Substitutions in a minibinder against a transglutaminase-like protein

The target is a transglutaminase-like domain-containing protein from Eubacteriales.

Target sequence: MEIKEAIEQCEKSGLEGIELIEYAQRLVNSNMKYSYTNSFDFPLRAFQKGRGYCWQQASALNYILRKLGFESKLVYSTKNIIPEGEYNGVIVKEHISGHVWCKVHYGGMEKDVCPRNVNNRFGKVHFKTVSKVRSWNIFICFFSYWGSAAVNSKRFKELKKIKKFMINAKE

Starting binder sequence: MEIDKDEKDEAKYKMEELMSEIMSLVQKSIRNENKEDFDKEKAKKKILSAAKELAEFVKKNSKYFSDETKELLGIFLIIMKALL

Here is the predicted structure of the unmutated complex.
Amino acid sequence: MEIKEAIEQCEKSGLEGIELIEYAQRLVNSNMKYSYTNSFDFPLRAFQKGRGYCWQQASALNYILRKLGFESKLVYSTKNIIPEGEYNGVIVKEHISGHVWCKVHYGGMEKDVCPRNVNNRFGKVHFKTVSKVRSWNIFICFFSYWGSAAVNSKRFKELKKIKKFMINAKE
Amino acid sequence: MEIDKDEKDEAKYKMEELMSEIMSLVQKSIRNENKEDFDKEKAKKKILSAAKELAEFVKKNSKYFSDETKELLGIFLIIMKALL
């Protein structure tokens, strides 16, 4: 599904407010299988392909909500307790991981909205955050990925230079 | 300055799209660099062309981007070039 088609479905739903936010959340959940394949696909392309992980799913939802006129932003935390659940027919046990989701301001409230679980609602998510919540941006995605790639690359010499540069920039 | 929210959002999405393309091309190059049929020079040219397009886009649309974003983008491009 194209992202523009998803926005049109939301506009034609006749829903407003929280009901529309939750409709968009379920639409992203139903159209995207959770996947780590092709982790650098732009989120709108990942949505079109029908697969993506937390950043790509949350970014697709954030884009839809902002195009519908909602005040939405991407946030992340490095430690979240993710309860046991079924994803793509596989049972995934409770674990701690990083996660990206939306903060949506509506009706004088700012609440968590996450497309990863179909049962999530405006202000109700399936995970428990146990570390600081911060604003997400693509540079976090980039720096996190290249730290991992540097360990696994045959071009390790050049990536070692970059890793040292990134560490020094953080200080 | 009167910056349209929709124009600012679209500029941000375009920058992110161009960055994603560069990262995908670099990732593919690293994964395939030792394969017999992989054309390293063609891959390098694609990456350099994409990096030039990103830099030109941000320069032309500078009003939509903070100084912090421009600084981070500069670091991003330095790192991408160092991988070539």

All structures and binding outcomes described here are computed predictions, not measurements.

1. The mutant carrying valine 26 to lysine and leucine 73 to asparagine has about the same predicted affinity as the starting binder, which remains the parent sequence. Lys26, in helix 1, keeps valine's contact with target Trp146, perhaps through its hydrocarbon stem. Asn73, in helix 3, rests against target Phe139, which leucine only grazes. Contacts gained elsewhere may offset a lost salt bridge and hydrogen bond to target Arg155.

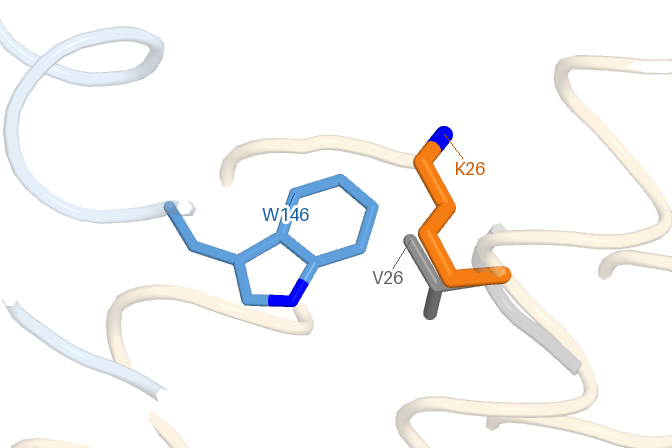
Valine 26 to lysine beside target Trp146, with the old binder overlaid on the new pose, the old side chain gray, the new orange and the target blue. These views use one predicted model apiece and draw its polar contacts as dashes; the text goes by what most predictions agree on, which may be fewer bonds.

2. Against the parent sequence, glutamine 27 to histidine likely ties on predicted binding and is not kept. Histidine still lies against target Phe40 and Tyr145 but lacks glutamine's hydrogen bond to Tyr145. Covering these rings seems to matter more than making that bond.

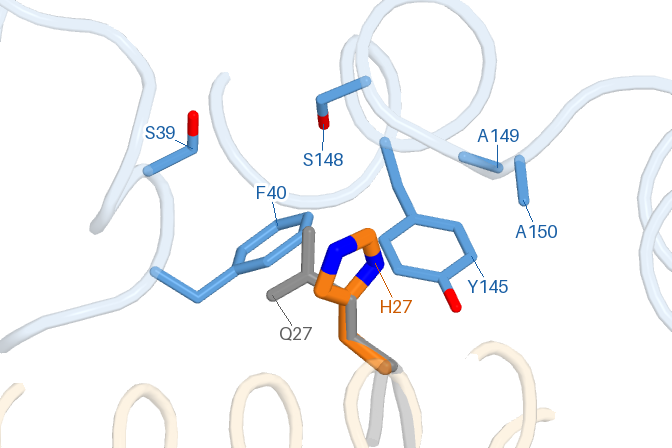
Glutamine 27 to histidine, with target Ser39, Phe40 and Tyr145.

3. Engineered into the parent sequence, glutamate 33 to leucine and phenylalanine 76 to methionine are predicted to preserve binding. Leu33 gives up the salt bridge to target Arg155 and finds no lasting partner. Met76 keeps the contact with target Phe142 and also reaches Phe139, suggesting that a flexible nonpolar chain can replace the ring. Opposing effects could be cancelling, and neither substitution is retained.

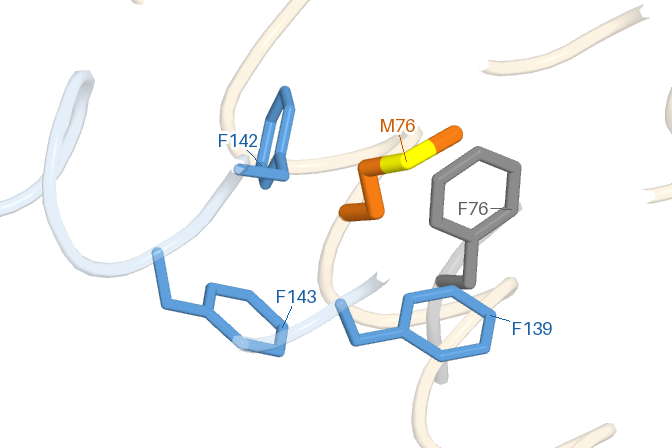
Phenylalanine 76 to methionine, with target Phe139, Phe142 and Phe143.

4. Combining isoleucine 75 to methionine with alanine 82 to phenylalanine leaves predicted affinity about level, so the parent sequence stands. In helix 3, Ile75 touches target Phe143 and Phe165, and Ala82 touches target Ile162. Neither replacement holds a steady contact, which suggests that these positions contribute little.

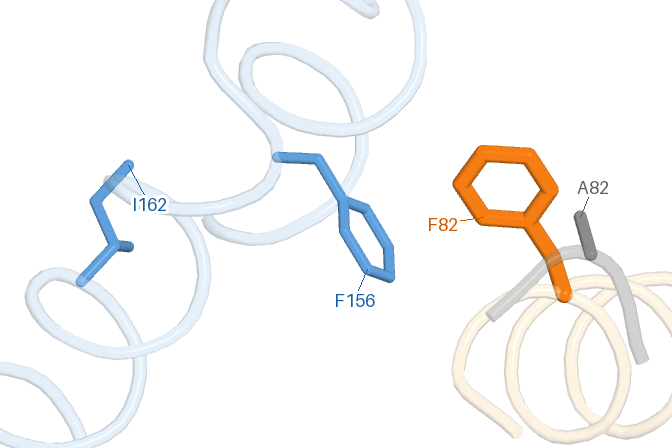
Alanine 82 to phenylalanine, with target Phe156 and Ile162.

5. Against the parent sequence, tyrosine 13 to arginine with glutamate 17 to isoleucine likely loses heavily on predicted binding and is set aside. The original helix 1 residues rest on target Tyr63 and Phe42, respectively. The mutant cannot be placed reliably on the target, so its contacts offer no explanation, and losing the ring cannot be separated from losing the acid.

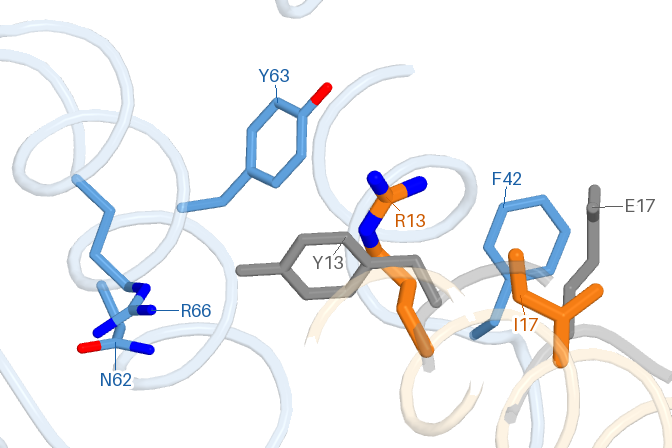
Tyrosine 13 to arginine and glutamate 17 to isoleucine, with target Phe42, Tyr63 and Arg66.

6. Introduced into the parent sequence, tyrosine 13 to tryptophan is predicted to tighten binding. Where tyrosine meets only target Tyr63, tryptophan also reaches Arg66 and Lys67. The broader indole plausibly covers both the aromatic ring and the long stems of these basic residues. This mutant becomes the parent sequence.

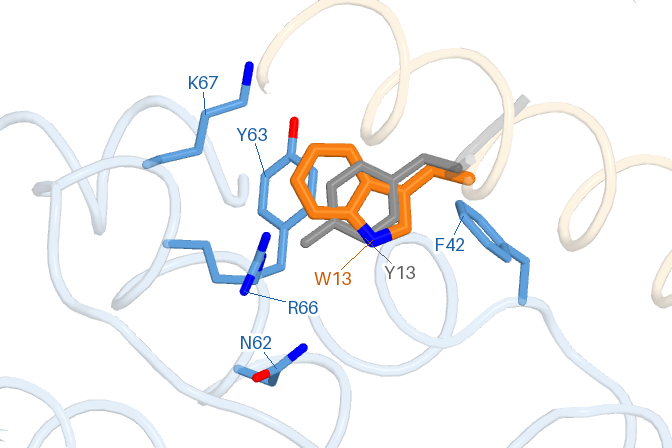
Tyrosine 13 to tryptophan, with target Tyr63, Arg66 and Lys67.

7. The mutant with serine 20 to tryptophan and leucine 73 to methionine loses predicted affinity and is dropped. Ser20 touches target Phe42, whereas Trp20 adds target Phe40 and Trp55 and a hydrogen bond to the Phe40 backbone. Met73, like leucine, meets target Phe139. However, binder Trp13 leaves target Arg66 and Lys67, and binder Met23 leaves Phe40, so the added bulk may disturb better interactions than it creates.

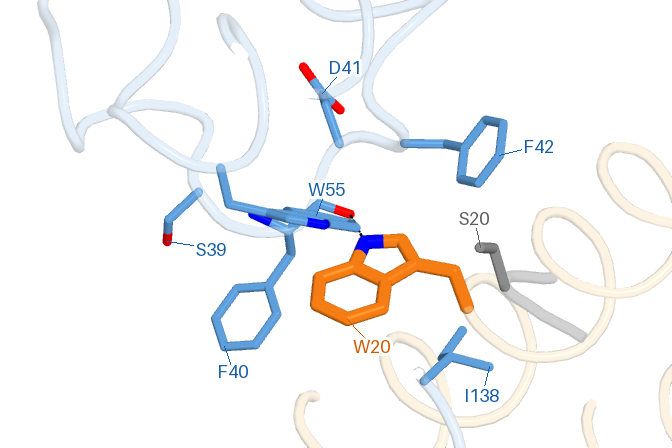
Serine 20 to tryptophan, with target Phe40, Phe42 and Trp55.

8. Against the parent sequence, glutamate 17 to tyrosine likely loses on predicted binding and is not adopted. Both residues contact target Phe42, and binder Glu21 gains a salt bridge to target Arg45. Farther along helix 1, however, Val26 and Ile30 lose target Trp146. Accommodating the ring may shift the helix at the expense of this distant nonpolar patch.

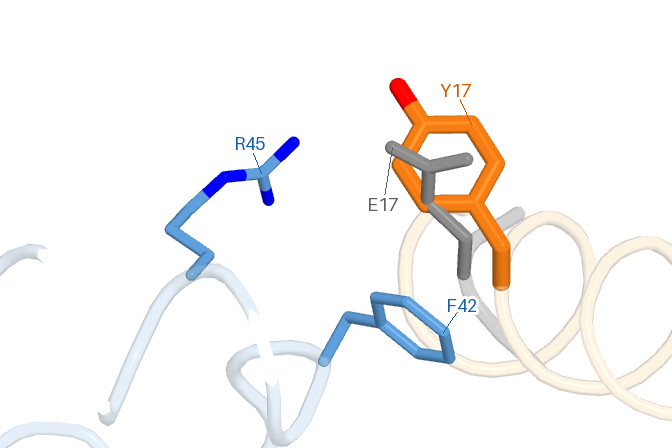
Glutamate 17 to tyrosine, with target Phe42 and Arg45.

9. Built into the parent sequence, aspartate 9 to asparagine is predicted to loosen binding greatly. The amide is similar in size but uncharged, and the salt bridge to target Arg66 dwindles to a glancing contact. Binder Trp13 also trades target Arg66 and Lys67 for Phe42 and Leu44. The charge pair appears to anchor this end of helix 1, and Asp9 stays.

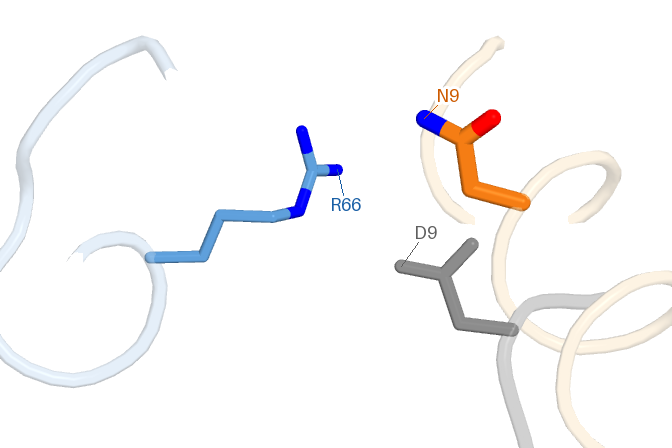
Aspartate 9 to asparagine, with target Arg66.

10. Pairing lysine 5 to arginine with glycine 74 to asparagine gives a gain in predicted affinity. Like lysine, Arg5 sits near the positive charge of target Arg66, but it adds hydrogen bonds to the target backbone at Arg66 and Phe70. Binder position 74 has no stable target contact before or after. Arginine's bonds are the likelier cause, although no mutant isolates them, and both substitutions enter the parent sequence.

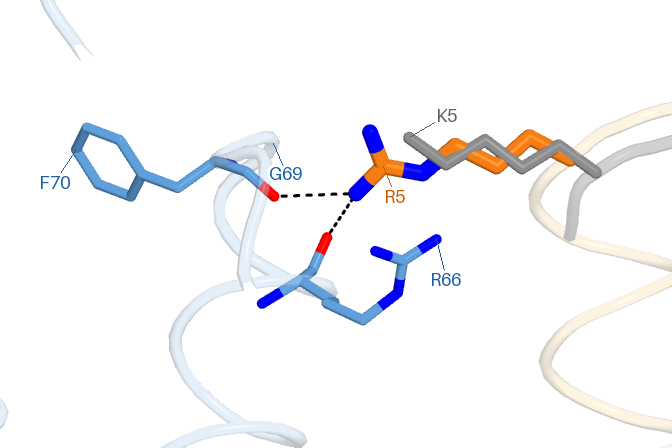
Lysine 5 to arginine, with target Arg66, Gly69 and Phe70.

11. Against the parent sequence, alanine 51 to methionine with alanine 55 to serine likely ties on predicted binding. Neither helix 2 position engages the target in either form, which fits the result. Binder Ile75 loses its contact with target Met166 at no evident cost, and the parent sequence is unchanged.

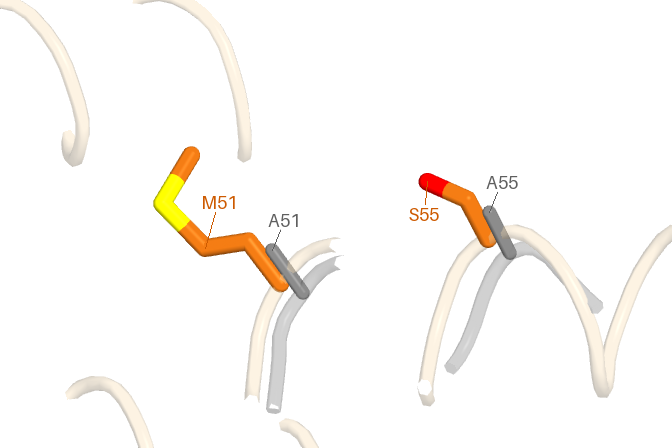
Alanine 51 to methionine and alanine 55 to serine, with no target residue near enough to draw.

12. Engineered into the parent sequence, glutamate 17 to arginine and isoleucine 75 to glutamine are expected to weaken binding and are discarded. Arg17 still meets target Phe42, while Gln75 leaves target Met166 and only brushes Phe143. Binder Trp13 loses target Arg66, and binder Ser20 loses a hydrogen bond to the target's Phe40 backbone. Since position 75 sheds contacts harmlessly in other mutants, the charge reversal is the stronger suspect, though glutamine's polarity may contribute.

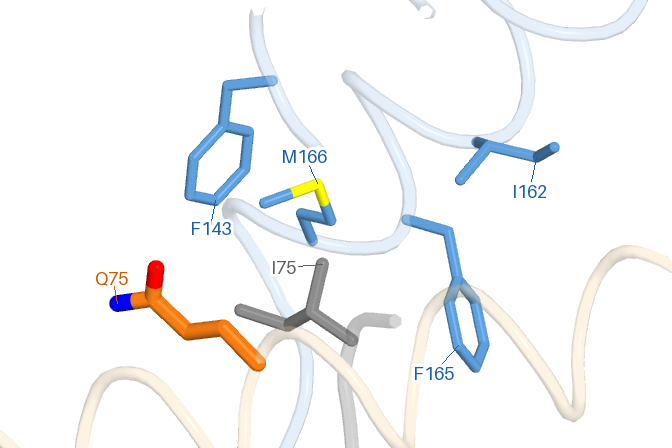
Isoleucine 75 to glutamine, with target Phe143, Phe165 and Met166.

13. The mutant bearing tryptophan 13 to methionine and isoleucine 78 to methionine shows a large loss of predicted affinity and is not kept. Met13 retains target Tyr63 but exchanges Arg66 and Lys67 for Phe42 and Leu44. Met78 loses isoleucine's contact with target Ile162. Nonpolar character alone seems insufficient, and the flat ring, the branched chain or both may supply a needed shape.

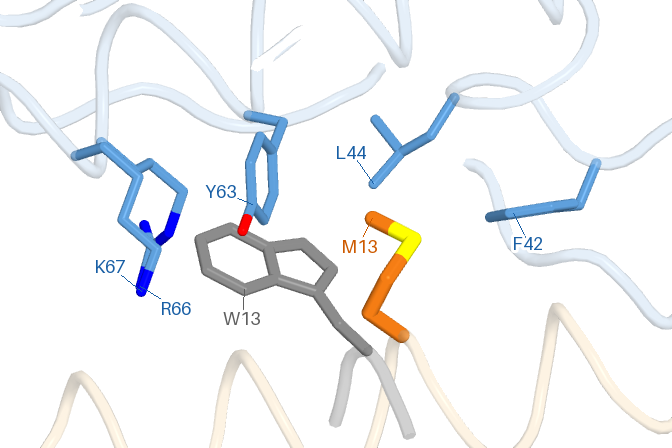
Tryptophan 13 to methionine, with target Phe42, Leu44, Tyr63, Arg66 and Lys67.

14. Against the parent sequence, isoleucine 79 to aspartate likely loses on predicted binding. Ile79 nestles among target Phe142, Leu159 and Ile162, whereas aspartate touches Trp146 instead. Contacts elsewhere also lapse, including binder Glu33's salt bridge to target Arg155. A carboxylate is probably too costly to strip of water in this nonpolar site, and isoleucine is retained.

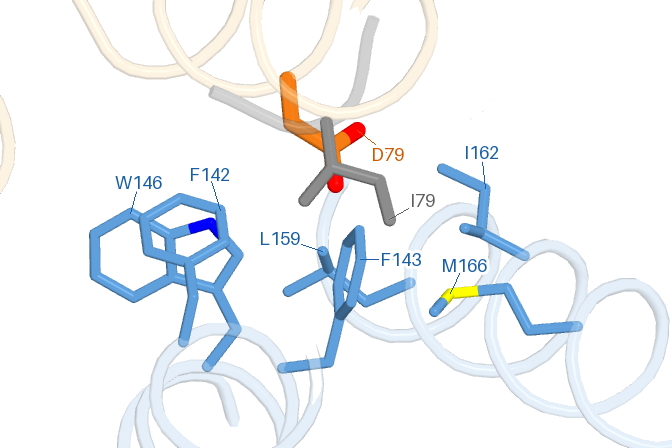
Isoleucine 79 to aspartate, with target Phe142, Trp146, Leu159 and Ile162.

15. Placed in the parent sequence, glutamate 10 to phenylalanine and isoleucine 78 to tyrosine are predicted to loosen binding sharply, and neither is carried forward. Phe10 forfeits the salt bridge to target Lys67 without finding another partner. Tyr78 keeps target Ile162 and adds Leu159, while binder Ser20 loses its hydrogen bond to target Phe40. The missing charge pair is a plausible cause, but tyrosine's bulk cannot be excluded.

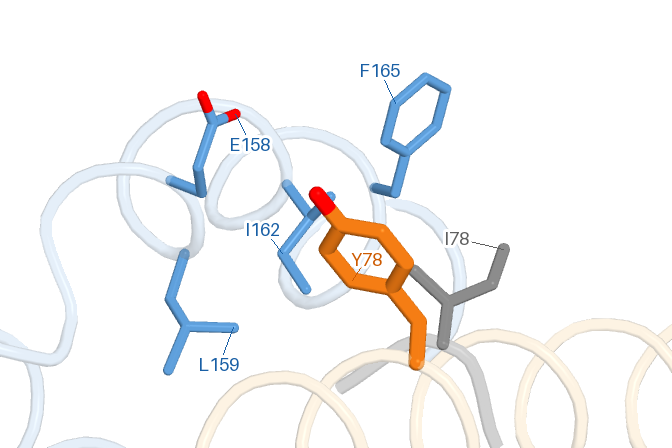
Isoleucine 78 to tyrosine, with target Glu158, Leu159, Ile162 and Phe165.

The best design overall is mutant 10, which carries Arg5, Trp13 and Asn74. Its interface is modelled with confidence, and its predicted binding is far better than that of the starting binder.

Final binder sequence: MEIDRDEKDEAKWKMEELMSEIMSLVQKSIRNENKEDFDKEKAKKKILSAAKELAEFVKKNSKYFSDETKELLNIFLIIMKALL

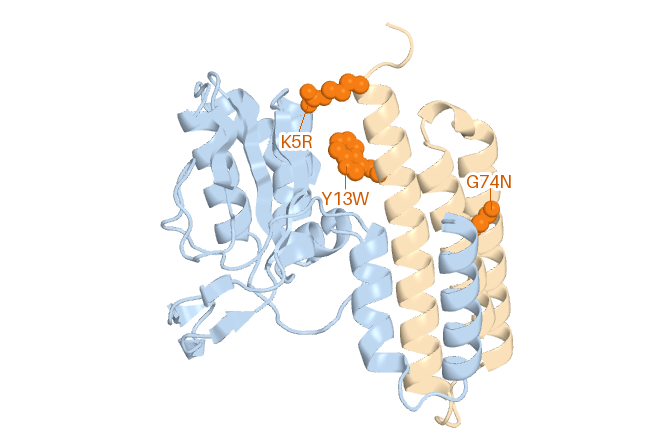
The whole final complex, with the target pale blue, the binder pale orange and the side chains that differ from the start as orange spheres.

The predictions favor a binder that meets the target's Arg66 and Lys67 with acids and a broad aromatic ring. Single substitutions support Asp9 and Trp13 most clearly, while the evidence for Glu10 and for the backbone-bonding Arg5 comes from paired changes. Beside target Phe42, they favor keeping Glu17 and, less certainly, the small Ser20.

The rest of the modelled interface is largely nonpolar. Binder Met19, Met23, Val26 and Ile30 in helix 1, with Leu72, Phe76, Ile78, Ile79, Met80 and Leu83 in helix 3, cover target Ile138, Phe139, Phe142, Trp146, Leu159 and Ile162. Binder positions 26, 27 and 76 appear to tolerate replacements that preserve this coverage. The predictions disfavor neutralizing Asp9, placing an acid at position 79, and adding bulk in the middle of helix 1 that costs contacts elsewhere along the helix.